Mutations in a minibinder against a DUF192 domain-containing protein

The target is a DUF192 domain-containing protein from Gammaproteobacteria.

Target sequence: MGRWSSLLALLVATAATADACEPAESLMQLPETQIVLENAAGTRHNIMVRVATGREARATGFQGVCPDVVRDMAILFIFPGQYFGSFHMHNVLAPLDIAFADESGRVLAVKTMALYQPGQTSPTYEPGGPFVYALEAAAGRLRMLLGGSLGGRLLVPQGARQ

Starting binder sequence: MAYDEEPQEYLEEFYKGVKEGTLSKEEQRELIKKAMEEQSDIVVEENVDEATEILREKLLSENISFAEFWKLAKKIFKEMAELAKQ

A model of the two together, with the target as the first chain:
């Protein structure tokens, strides 16, 4: 089984349907919690997030989710320990912001992830070191709330790690 | 969404097992082979042997962190994958 299949190319060839995206029923099954985003100036914003603590949920993310649903949602990825891997945009239908944070919630990087286009080398995203949290939201949203990368924090309630 | 998490799990087990002396050489090799197979469709057995030996010797000769080990392993696997295409 290859890590990436060509199934998406077949869907692009069918111009007859606009119902390829989903309204995120699987995402709606994830626990929801409020977290706080604190920027470098100390300004705080409360946001609601869906929490992905299992490997399957972390591997699923926003895949196939309709862009208007992506606009209104955020996913907090929680790893059981330091994660050294990366994130990708395969099968994601709207551009995203991602914020990476360490175990204490210190923001390591904020990046915008562009739509992946078939036929290109698939870019991956990571903060240049290990992280414990990743937060995905619609492009522009996290950059607005956190600014750049330095000095920001994610305040994650302890119960969200369940 | 998160990229494939399995390569890190194999490399963590290798790192811990080599440093603690709890893995046979065959077990060490199998973990490296699995980590390489997650990153490339073409994995040459001689390259698995070589990568395993390089990584094992590095861990035994130096006290490097997992972060440093991960960077080394990733570099080696990339180089081996490029050689396998030639």

All structures and binding effects described here are computed predictions, not experimental measurements.

Trial 1 introduces M1→G and Y3→G in the binder's N-terminal loop. M1 rests against target A59, T60, Q63, F77 and H88, and Y3 against target S86 and H88. The mutant's predicted binding is enhanced over the start, and it becomes the reference. Both glycines lose the packing but keep the backbone hydrogen bonds, suggesting that the main chain matters more here than these bulky side chains.

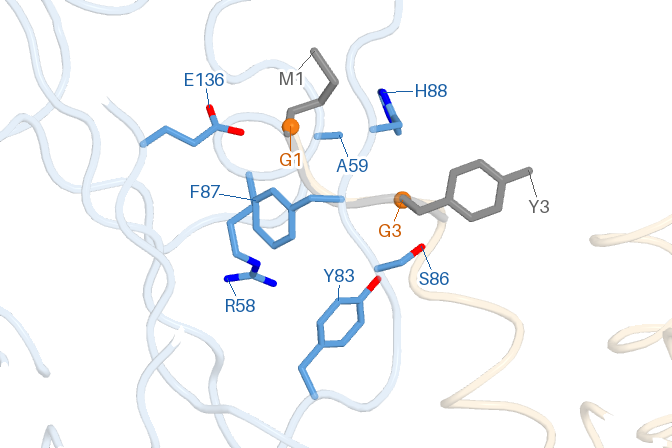
M1→G and Y3→G near target Y83, S86 and H88, with old side chains gray, new ones orange and target residues blue. The close-ups each come from a single predicted structure, whose polar contacts are dashed; the text follows the consensus of the predictions, so the two can differ.

Trial 2 makes P7→M and E9→D in helix 1. P7 has no persistent target contact, while E9 forms a salt bridge with target R55. Given these mutations, the model expects improved binding, and both are carried forward. D9 keeps the bridge, M7 makes no lasting contact, and binder E6 loses its own bridge to R55. These contacts do not explain the gain.

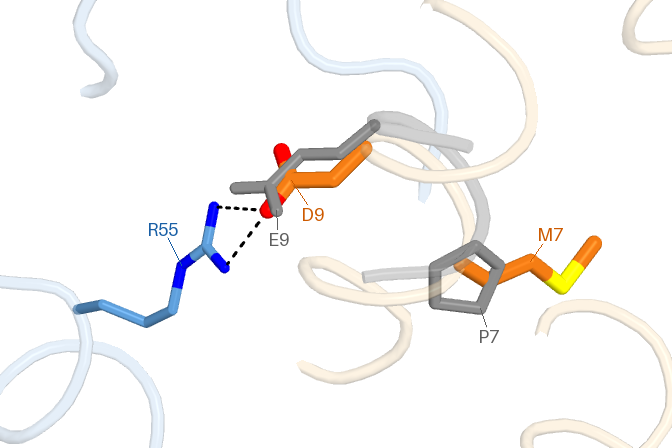
E9→D and P7→M with target R55.

Trial 3 places F66→Y and A67→T in helix 4, where both original residues lie against target F84. With these in place, the binder is predicted to underperform the reference. Both contacts persist, so the added hydroxyl groups may be a poor match for the nonpolar ring.

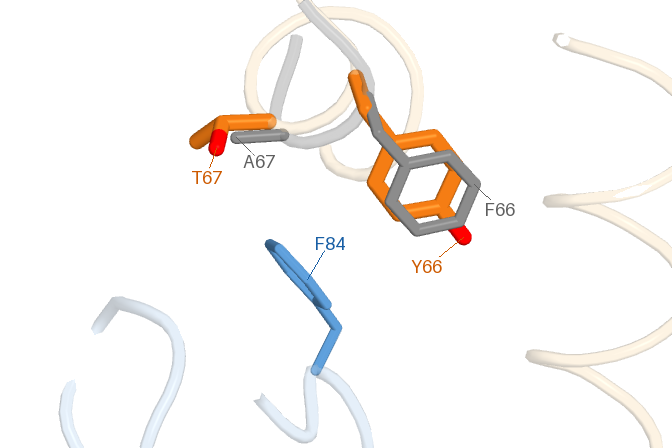
A67→T and F66→Y with target F84.

Trial 4 combines E6→D in helix 1 with F66→H. E6 only grazes target R55, and F66 contacts target F84. The mutant's computed binding is greatly diminished. D6 gains a salt bridge to R55, and H66 still meets F84. A smaller, more polar ring may cover F84 less well, although neither mutation is tested alone.

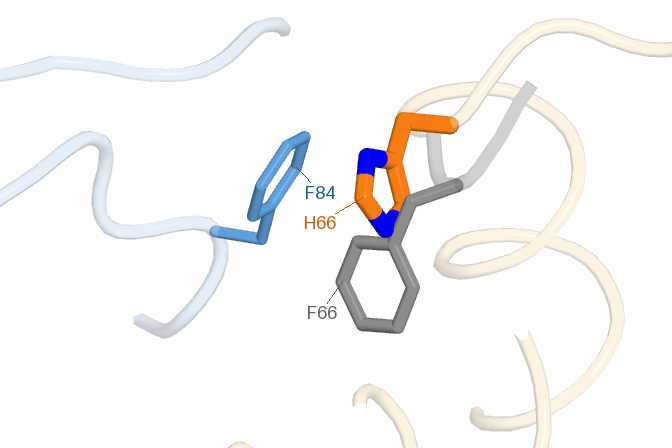
F66→H with target F84.

Trial 5 pairs D4→W in the loop with Q8→H in helix 1. D4 hydrogen-bonds to target S86; Q8 bonds to the backbone of target Q82 and F84 and lies against Y83 and F84. Given this pair, the model expects much weaker binding. No reliable bound arrangement emerges, so disruption of these hydrogen bonds is only a possible cause.

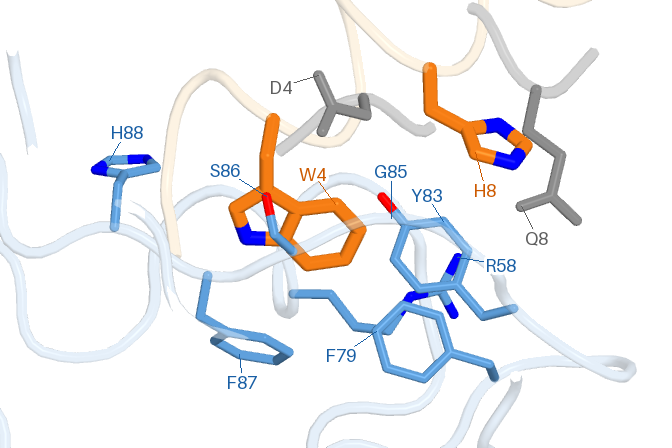
D4→W and Q8→H with target Y83, G85 and S86.

Trial 6 makes G3→I and D4→V. The G3 backbone bonds to target Y83 and S86, and D4 also bonds to S86. With both in place, the binder is predicted to fall far short of the reference. I3 lies against target R58, F79, Y83 and F87, while V4 inherits the backbone bonds of G3, as though the loop has slipped by one residue. Isoleucine's bulk or the loss of aspartate could be responsible.

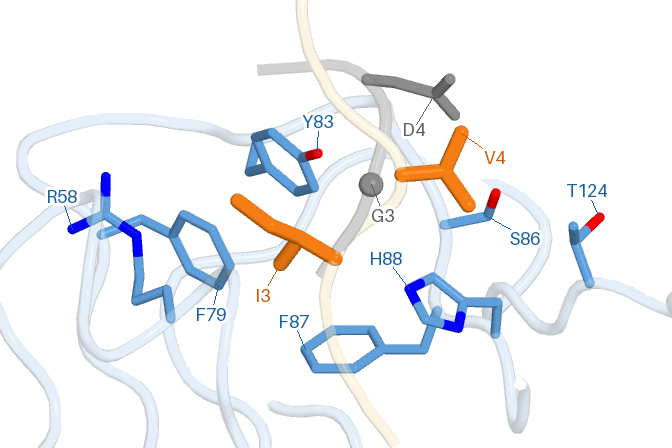
G3→I and D4→V with target R58, F79, Y83 and F87.

Trial 7 tests G1→N with E5→W in helix 1. The G1 backbone bonds to target H88 and E136; E5 forms salt bridges with target R55 and R58 and touches F79 and Y83. Modelled binding of the mutant is diminished. N1 adds hydrogen bonds, but W5 loses both bridges and the F79 contact. Removing a negative charge beside two arginines plausibly outweighs the additions.

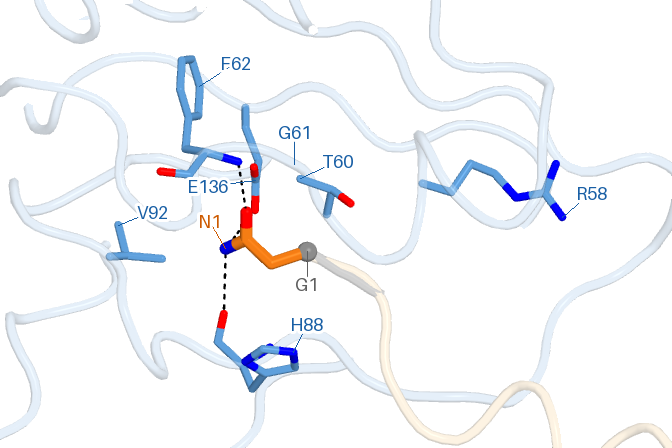
G1→N with target F62, H88, V92 and E136.

Trial 8 introduces A2→T and E5→D. A2 nestles against target R58, F79 and F87, and E5 pairs with target R55 and R58. Given these mutations, the model expects sharply reduced binding. D5 keeps the R58 bridge but loses the R55 bridge and its aromatic contacts. T2 gains contacts, yet binder G1 and G3 each lose a backbone bond. The shorter acid may lack reach, and the branched threonine may displace the loop.

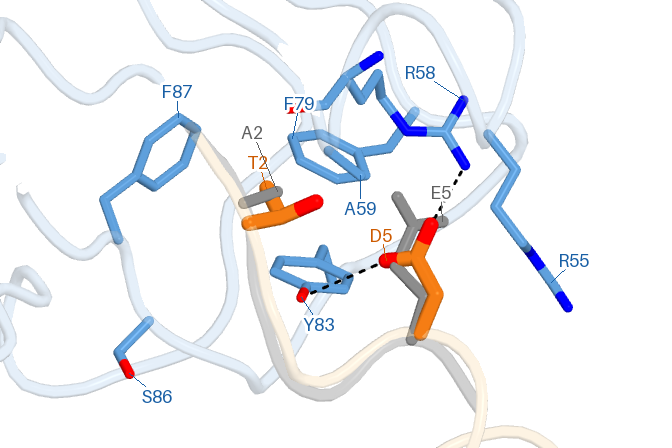
A2→T and E5→D with target R55, R58, F79 and F87.

Trial 9 makes A2→F and A67→F, enlarging the alanine beside target R58, F79 and F87 and the one beside target F84. With both in place, the binder is predicted to trail the reference by a wide margin. F2 reaches as far as target F131, and F67 reaches target G128 and G129. However, binder G1 loses target E136 and binder E5 loses target F79, which may reflect crowding.

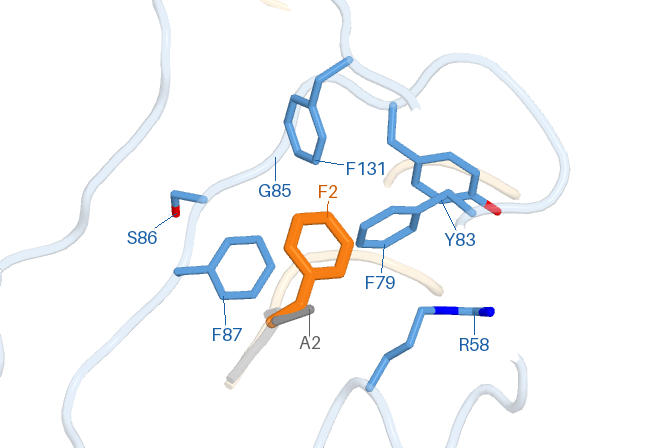
A2→F with target F79, Y83, F87 and F131.

Trial 10 combines G3→V with K25→E in helix 2. G3 bonds through its backbone to target Y83 and S86, whereas K25 has no stable target contact. The mutant's predicted binding is enhanced, making it the new reference. V3 bonds to the target R58 backbone and settles against R58, F79, Y83 and F87, while binder A2 moves to target A59 and H88. A compact hydrophobic group probably suits this aromatic patch, although E25, still without steady contact, could contribute indirectly.

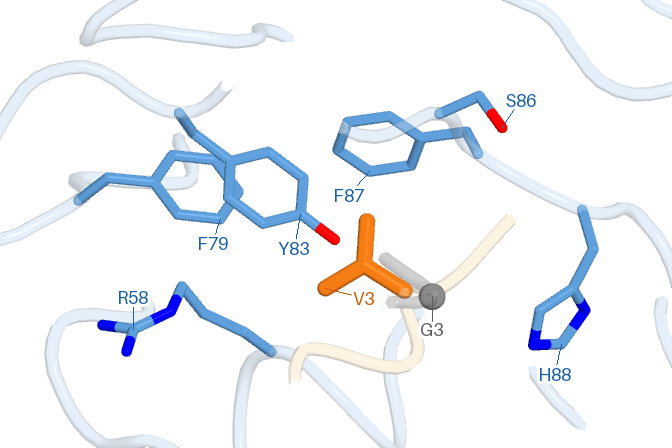
G3→V with target R58, F79, Y83 and F87.

Trial 11 tests G1→P and D9→M. G1 makes a backbone bond to target E136, and D9 pairs with target R55. Given these mutations, the model expects diminished binding. P1 gains packing around target A59 and H88, but M9 loses the salt bridge, and binder A2 takes the target R58 backbone bond from V3. Either the lost charge or the shifted loop could account for the decline.

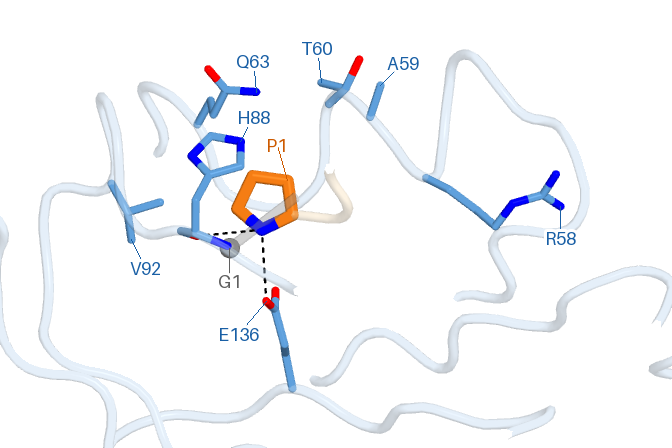
G1→P with target A59, T60, Q63 and H88.

Trial 12 introduces A2→H and V3→M. A2 touches target A59 and Q63, and V3 occupies the aromatic patch. With these in place, the binder is predicted to greatly underperform the reference. H2 adds hydrogen bonds to target A59 and H88, while M3 keeps the aromatic contacts but loses target R58. The larger side chains may keep the loop from seating closely.

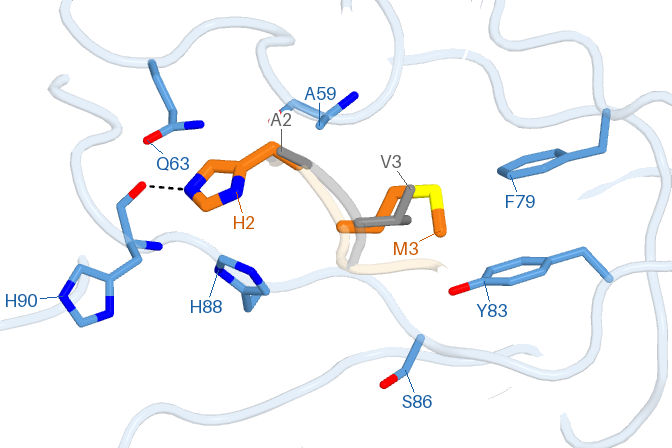
A2→H and V3→M with target A59, F79, Y83 and H88.

Trial 13 pairs V3→S, at the aromatic patch, with N63→G, at a loop position without lasting target contact. Computed binding of the mutant is diminished. S3 hydrogen-bonds to target Y83 and S86, binder A2 returns to target R58, and G63 gains no contact. The result is consistent with valine's nonpolar packing being useful, though added flexibility at position 63 could also matter.

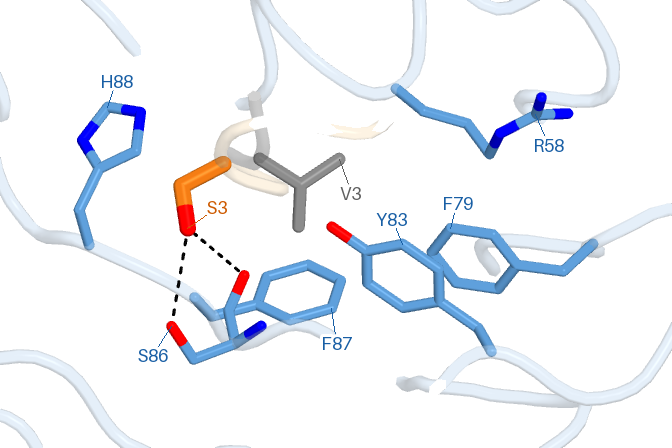
V3→S with target R58, Y83 and S86.

Trial 14 makes E6→D and F66→W. E6 lies at the fringe of target R55, and F66 against target F84. Given this pair, the model expects much poorer binding. D6 again bridges to R55, and W66 retains F84, so the contacts offer no clear explanation. Aspartate, shared with trial 4, may destabilize helix 1, or position 66 may fit phenylalanine best.

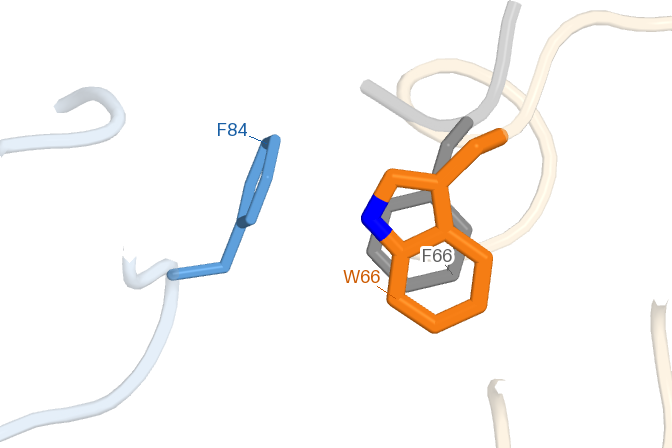
F66→W with target F84.

Trial 15 combines E5→V and F66→H. E5 bridges to target R58 and touches R55, F79 and Y83, while F66 meets target F84. Predicted binding of the mutant is greatly diminished. The model cannot place it with confidence, perhaps because a charged anchor and a hydrophobic contact are altered together.

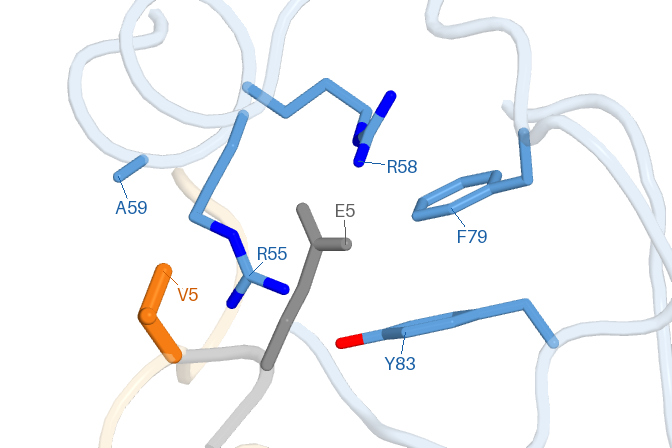
E5→V with target R55, R58, F79 and Y83.

Trial 16 tests A2→S and Q8→M. A2 sits by target A59 and Q63, and Q8 bonds to the backbone of target Q82 and F84. Given these mutations, the model expects far weaker binding. S2 adds hydrogen bonds, and M8 still lies against target Y83 and F84 but cannot supply the amide's bonds. That loss is a plausible cause, along with a lost bond between binder D4 and target Y83.

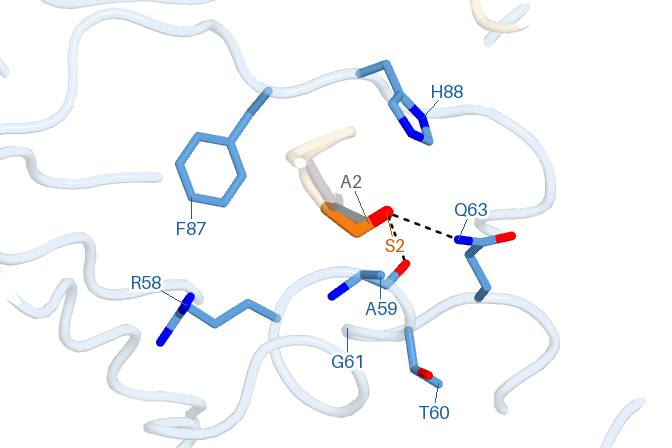
A2→S with target A59, Q63 and H88.

Trial 17 introduces D4→Y and Q8→S. The D4 backbone bonds to target Y83, and Q8 engages target Q82 through F84. With both in place, the binder is predicted to fall far below the reference. Its position on the target is uncertain, leaving no contacts to interpret, though serine may be too short to replace glutamine.

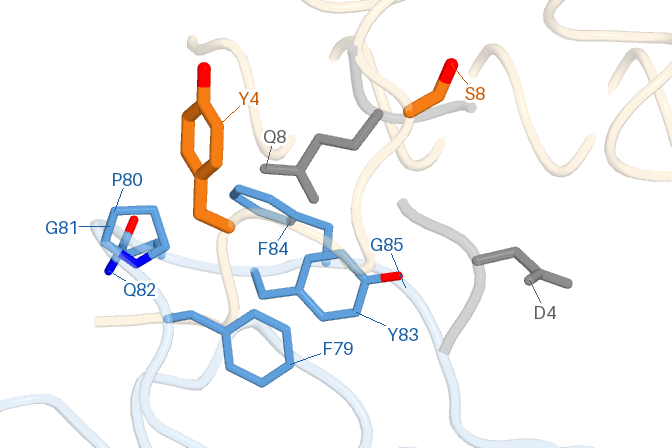
Q8→S and D4→Y, overlaid on the reference pose, with target Q82, Y83 and F84.

The best design is that of trial 10, carrying M1→G, Y3→V, P7→M, E9→D and K25→E. It is predicted to bind far better than the starting design, with a confidently modelled interface.

Final binder sequence: GAVDEEMQDYLEEFYKGVKEGTLSEEEQRELIKKAMEEQSDIVVEENVDEATEILREKLLSENISFAEFWKLAKKIFKEMAELAKQ

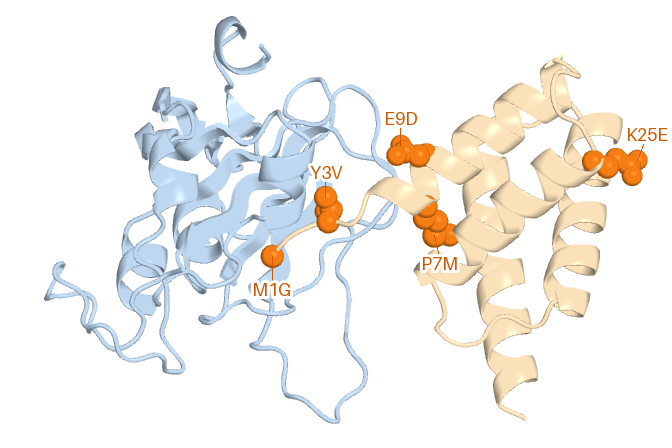
The final complex, with the target pale blue, the binder pale orange and side chains that differ from the start as orange spheres.

The predictions favor a compact N-terminal loop whose backbone bonds to target R58, Y83, H88 and E136. They prefer glycine at binder position 1, alanine at 2, aspartate at 4, and valine at 3 against target F79, Y83 and F87. In helix 1, they favor glutamate at 5 and an acid at 9 facing target R58 and R55, with glutamine at 8 bonding to the target backbone. In helix 4, binder F66, A67 and W70 provide a nonpolar surface for target F84. Because the mutations come in pairs, individual effects remain inferences, but the predictions argue against bulky residues in the loop, removal of these acids or the Q8 amide, and polar or larger rings at position 66, even where a variant gains contacts.